# Mutating a minibinder against a DUF302 domain-containing protein

The target is a DUF302 domain-containing protein.

Target sequence: MEHRIESSQAQAEICFQFEAFAQRLGFTVLAVHDLGESMLRRGRAFDEAGVVYSLVSWPVVDVLLEHDPALVSCLPWRFAVYTRAGVSWLSFQPLQVPADTPPRLQGLLATVEEKLLQLADGLR

Starting binder sequence: MRHSREERELIGEAFKVLRETGDVERAFREFVERVRGSGLPEERQEALFLDVLASLLRAAAKAAALQ

A model of the two together, with the target as the first chain:
Amino acid sequence: MEHRIESSQAQAEICFQFEAFAQRLGFTVLAVHDLGESMLRRGRAFDEAGVVYSLVSWPVVDVLLEHDPALVSCLPWRFAVYTRAGVSWLSFQPLQVPADTPPRLQGLLATVEEKLLQLADGLR
Amino acid sequence: MRHSREERELIGEAFKVLRETGDVERAFREFVERVRGSGLPEERQEALFLDVLASLLRAAAKAAALQ
Repeated sequence: MEHRIESSQAQAEICFQFEAFAQRLGFTVLAVHDLGESMLRRGRAFDEAGVVYSLVSWPVVDVLLEHDPALVSCLPWRFAVYTRAGVSWLSFQPLQVPADTPPRLQGLLATVEEKLLQLADGLR
Repeated sequence: MRHSREERELIGEAFKVLRETGDVERAFREFVERVRGSGLPEERQEALFLDVLASLLRAAAKAAALQ
């Protein structure tokens, strides 16, 4: 289930502190995609910000890929910082894995989802 | 506080200066200069100055605490 959380902080303030907050919660930022800027560079009218962070938790990735290398296609986690009508928003969803993924691994992924909620709460 | 695209870009430039220099005073001073050149209504400018100064100070304090 996707989570969408309004933030009182300016988008630039959120992004300024994002990587440090993510690292404190055990995430590594693999990539940052400024899609809002990309829309403008493509010549499209786009009045909002839209930044997507690609995240991993390496200990969790280690366990997932040791279980089944095919799970690499479900990675990484994505966390978005965007604006809507000039107001900042945060969004993410849990990792989408096959329904037959063992309950132990599903429980581990729920822990990562809780950490993503904590990340969003710290950026609200 | 809701920000238009133009305002968001001005705020973004302030945070870029903060990231590059670590200097809140400089980041805010340059922000003020850009906003005064922007054509925004005077009342809006004053609201932005208060809001963004608080944002820059807050962000810098958090960055310092993490080091």

All the structures and effects on binding described here come from a predictive model, and none has been measured at the bench.

## Candidate 1: R58Y

R58Y makes the binder less likely to bind than the starting design, by the model. R58 sits on the binder's third helix and forms a salt bridge with target E13, whereas the tyrosine only grazes that glutamate. A neutral, fairly rigid ring is probably a poor substitute for a flexible cation reaching toward a carboxylate. The starting design remains the running best.

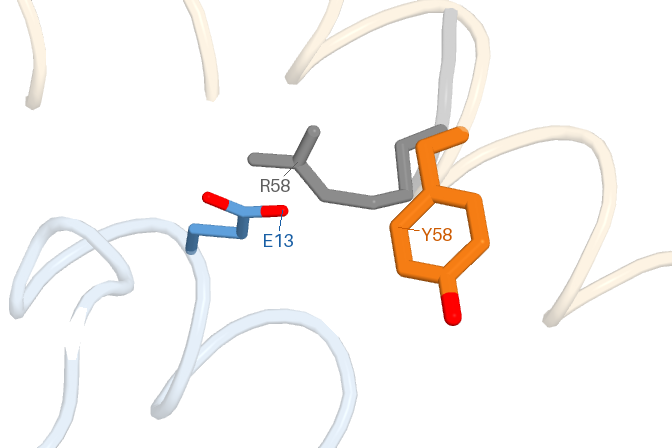
R58Y beside target E13, with the old side chain in gray, the new one in orange and the target in blue. These views use one predicted model apiece and draw its polar contacts as dashes; only those that persist from model to model count as bonds in the text.

## Candidate 2: A59R

At the next position along, A59R also lowers the predicted likelihood of binding. The alanine rests against target F16. The arginine keeps that contact and adds a salt bridge to target E13 and a hydrogen bond to target Q17, but farther along the helix, binder L66 loses its contact with target R24.

One reading is that a long side chain in a space suited to a methyl group shifts the helix, at a cost the new polar contacts do not repay. A59 stays.

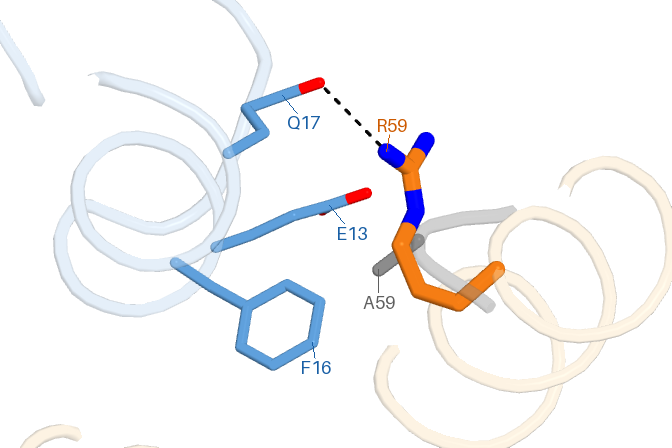
A59R with target E13, F16 and Q17.

## Candidate 3: R8T

With R8T, the model finds the binder far less likely to bind. R8, on the first helix, donates a hydrogen bond to the backbone of target D47 and lies against E48 and A49 in the same target loop. With threonine there, the binder can no longer be placed reliably, so there are no new contacts to interpret. A short, branched side chain presumably cannot span the distance to that loop, and the mutation is dropped.

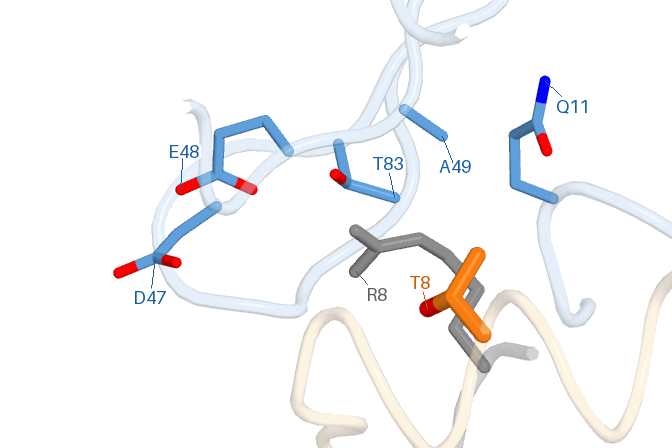
R8T with target Q11, D47, E48, A49 and T83.

## Candidate 4: R2D

R2D likewise leaves the binder far less likely to bind, by the model. In the binder's N-terminal loop, R2 hydrogen-bonds to the backbone of target A85 and leans on target V87. The aspartate version has no dependable predicted arrangement on the target.

Aspartate is shorter, oppositely charged and unable to donate a side-chain hydrogen bond to a carbonyl. Losing this anchor may also unsettle the adjacent backbone pairing between binder H3 and target G86. R2 is retained.

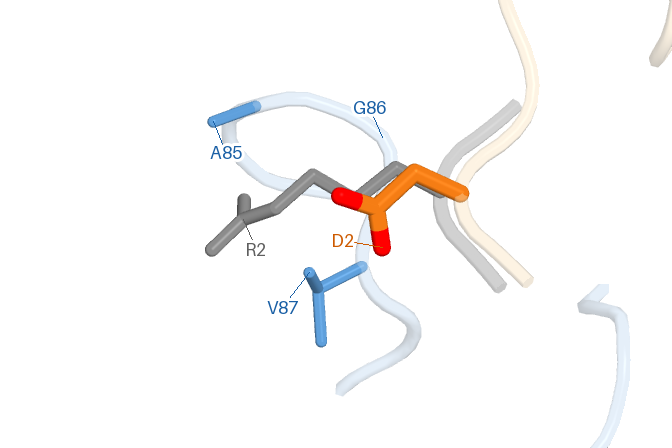
R2D near target A85, G86 and V87.

## Candidate 5: R5Q

The predicted chance of binding falls sharply with R5Q. R5, near the start of the first helix, lies against target L40 and D47, and with glutamine the model cannot say with confidence where the binder sits.

Arginine offers a long aliphatic stem to the leucine and a positive charge near the aspartate. Glutamine shortens the stem and removes the charge, and either loss could matter. The starting design is still the running best.

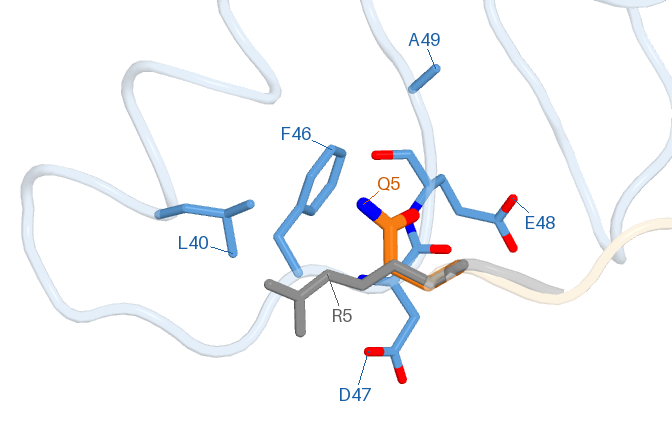
R5Q with target L40 and the loop from F46 to A49.

## Candidate 6: R8Y

R8Y is far less likely to bind than the running best, according to the model. Where arginine meets the backbone of target D47 and the neighboring E48 and A49, tyrosine yields no trustworthy complex. Since tyrosine is large and can donate a hydrogen bond, bulk and a donor alone appear insufficient at this position. R8 stays.

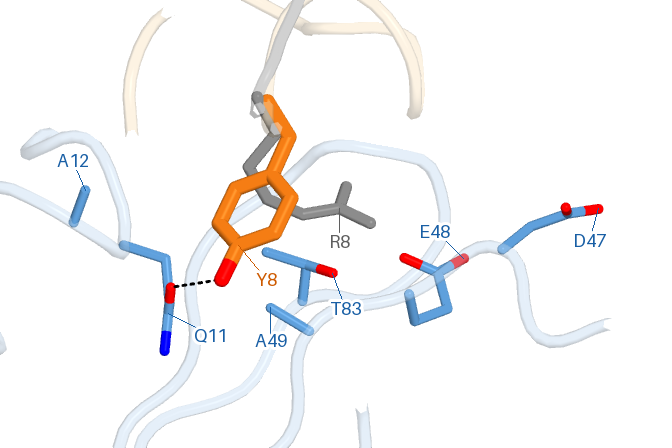
R8Y with target Q11, A12, D47, E48, A49 and T83.

## Candidate 7: R19K

R19K leaves the modelled likelihood of binding about where it was. On the first helix, both arginine and lysine lie against target F16. Each offers a run of methylenes and a terminal positive charge, which suit an aromatic face, so the guanidinium itself seems dispensable here. With no clear gain, the running best keeps R19.

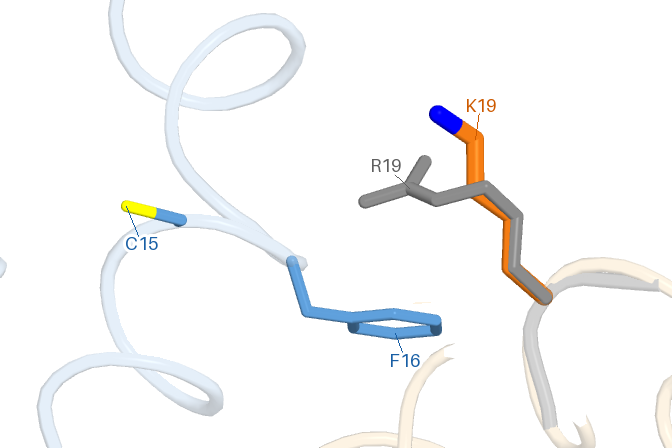
R19K beside target C15 and F16.

## Candidate 8: K62R

K62R makes the binder more likely to bind, by the model. The lysine, on the third helix, hydrogen-bonds to target Q17 and touches target F21. Arginine preserves both interactions and adds a hydrogen bond to the backbone of target G122, near the target's C terminus.

A guanidinium spreads its donors over a wider span than an ammonium group, which plausibly lets it hold two separate parts of the target at once. K62R is carried forward in the new running best.

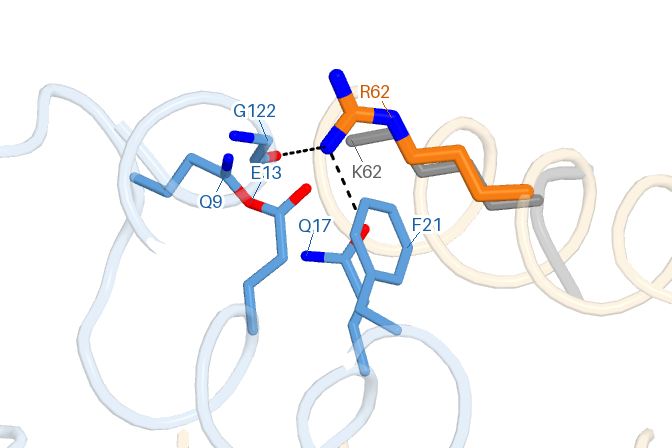
K62R among target Q9, E13, Q17, F21 and G122.

## Candidate 9: L18I

Adding L18I reduces the predicted likelihood of binding. Leucine and isoleucine both contact target F16 from the first helix, and the differences show up elsewhere. Binder M1 gains contacts with target Q9 and A10, and binder R2 with target G86, while binder R62 loses its hydrogen bond to target Q17.

Moving the branch closer to the backbone may alter the fit against F16 and tilt the binder toward its N-terminal contacts. L18 is kept.

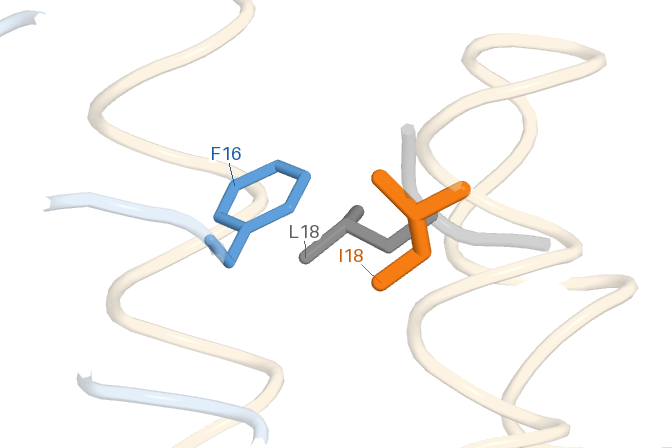
L18I beside target F16.

## Candidate 10: D51N

The model rates D51N as more likely to bind than the running best. Neither aspartate nor asparagine makes a persistent target contact from this third-helix position, and the only addition is a distant one, between binder R2 and target G86.

The contacts do not really explain the gain. Removing a negative charge from a helix that faces target E13 could help, but that is conjecture. The running best now carries D51N/K62R.

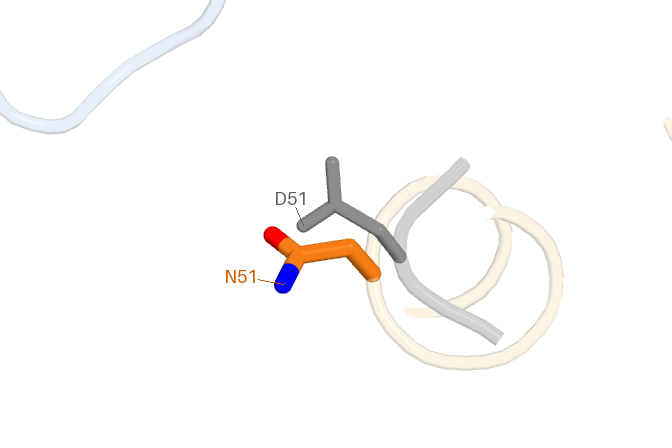
D51N on the binder, with no target residue near enough to be drawn.

## Candidate 11: R19D

R19D makes binding far less likely in the prediction. The aspartate still touches target F16, as the arginine does, and binder R2 loses its contact with target G86.

So small a change in contacts hardly accounts for so large a drop. Given that lysine is tolerated here, a reasonable inference is that the position needs length, positive charge or both, and that a short carboxylate is a poor partner for the phenyl ring. R19 remains.

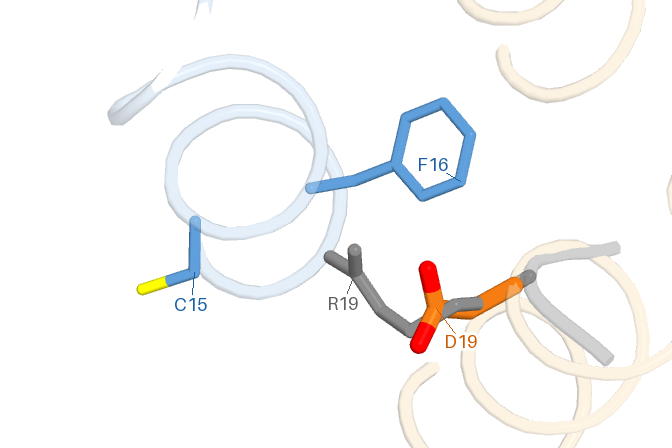
R19D beside target C15 and F16.

## Candidate 12: S55R

With S55R, the binder is less likely to bind, by the model. The serine, on the third helix, hydrogen-bonds to target E13. Arginine forms a salt bridge with that glutamate, lies along target Q9, A10 and E13, and bonds to the backbone of target S8. Elsewhere, binder R19 gains a hydrogen bond to the backbone of target C15 and binder R62 gains one to target Q9, while binder R2 lets go of target G86.

The added contacts would suggest the opposite result. Perhaps confining and desolvating a large, flexible cation costs more than it returns, especially with binder R58 already paired to E13. The running best keeps S55.

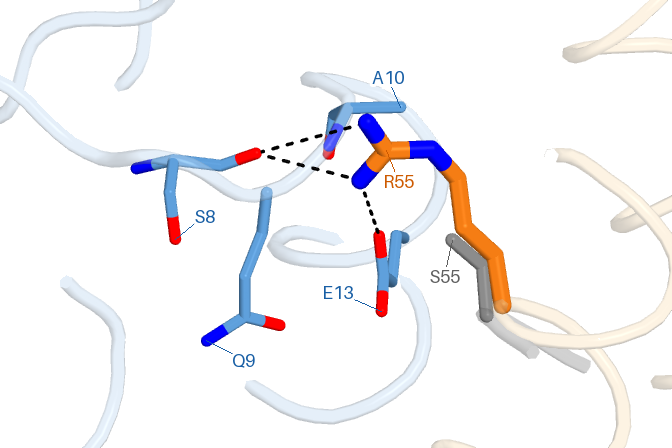
S55R with target S8, Q9, A10 and E13.

## Candidate 13: R8K

R8K brings a steep fall in the computed likelihood of binding. Arginine's hold on target D47, E48 and A49 gives way to a complex too uncertain to interpret.

Lysine keeps the charge and much of the length, yet fares as threonine and tyrosine do. Together, the three point to a need for arginine itself, probably for its reach and the flat array of donors it presents to the target backbone. The mutation is discarded.

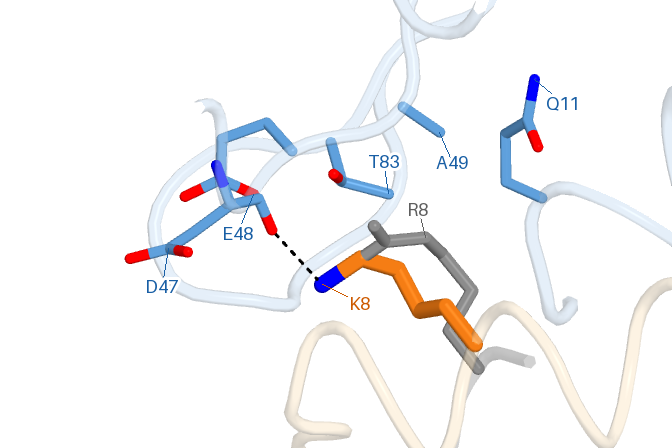
R8K with target Q11, D47, E48, A49 and T83.

## Candidate 14: R62Q

By the model, R62Q is less likely to bind than the running best. Glutamine still rests on target F21 but makes neither of arginine's hydrogen bonds, to target Q17 or to the backbone of target G122. It is probably too short to reach them. This agrees with the comparison to lysine in suggesting that the polar contacts matter at position 62, and R62 stays.

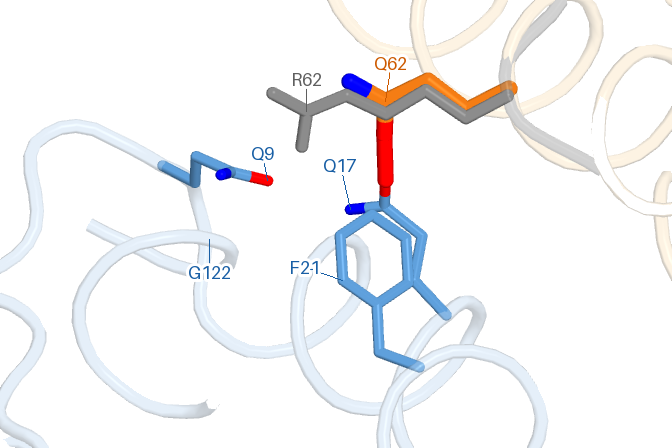
R62Q among target Q9, Q17, F21 and G122.

## Candidate 15: L66F

L66F is predicted to be about as likely to bind as the running best. At the end of the third helix, leucine contacts target A20, F21 and R24, and phenylalanine touches the same residues. This patch seems to accept either hydrophobic side chain, with no evident reward for the ring. L66 is retained.

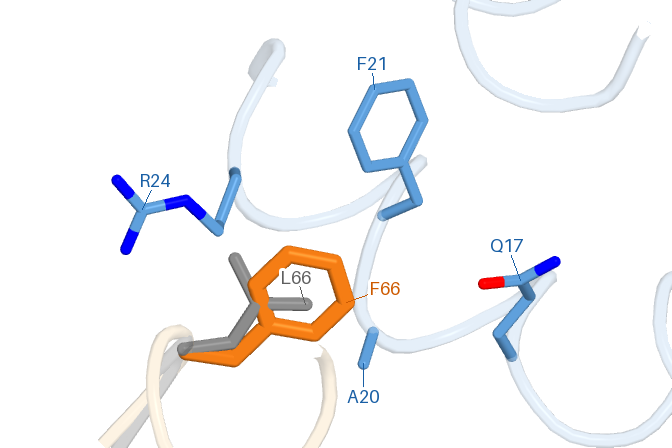
L66F with target Q17, A20, F21 and R24.

## Candidate 16: N51F

N51F raises the modelled likelihood of binding. The asparagine has no lasting contact with the target, whereas phenylalanine reaches target A10. Binder I11, on the first helix, now meets A10 as well.

The ring and the isoleucine appear to form a small hydrophobic cluster around the alanine, bringing a previously idle position into the interface. N51F is carried forward.

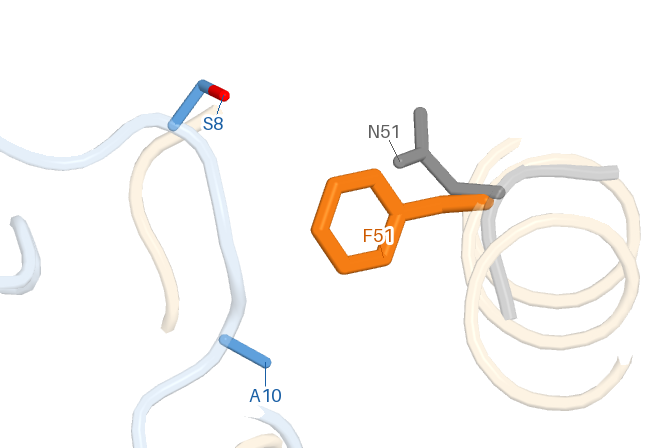
N51F near target S8 and A10.

## The final design: D51F/K62R

The best design overall differs from the start by D51F/K62R, with position 51 changing by way of asparagine. It is far more likely to bind than the starting design, by the model, and its interface is predicted with confidence.

Final binder sequence: MRHSREERELIGEAFKVLRETGDVERAFREFVERVRGSGLPEERQEALFLFVLASLLRAAARAAALQ

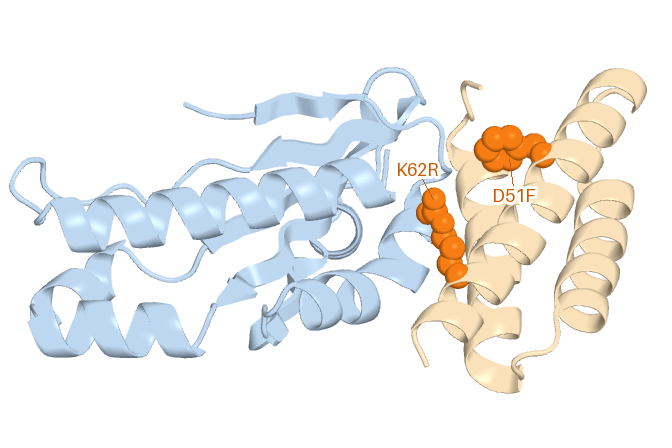
The whole final complex, with the target in pale blue, the binder in pale orange and the D51F/K62R side chains as orange spheres.

## What this target wants from a binder

The predictions favor arginines at binder positions 2, 5 and 8. R2 holds the target loop at A85, supported by the backbone of binder H3, while R5 and R8 engage the acidic loop at target D47, with which R5 forms a salt bridge in the final design. Every replacement tried at these arginines, even lysine at position 8, leaves the predicted complex uncertain.

Around target F16, they favor leucine over isoleucine at binder position 18, a long cation rather than aspartate at 19, and the small alanine at 59. Binder F15 also lines this patch, though it is untested. Target E13 is best served by binder S55 and R58, and extra arginines at 55 or 59 are worth avoiding despite the contacts they add.

Elsewhere on the third helix, the predictions favor phenylalanine over aspartate or asparagine at 51, to cover target A10 alongside binder I11. They also favor arginine at 62, to bridge target Q17 and G122, and accept either leucine or phenylalanine at 66, against target A20, F21 and R24.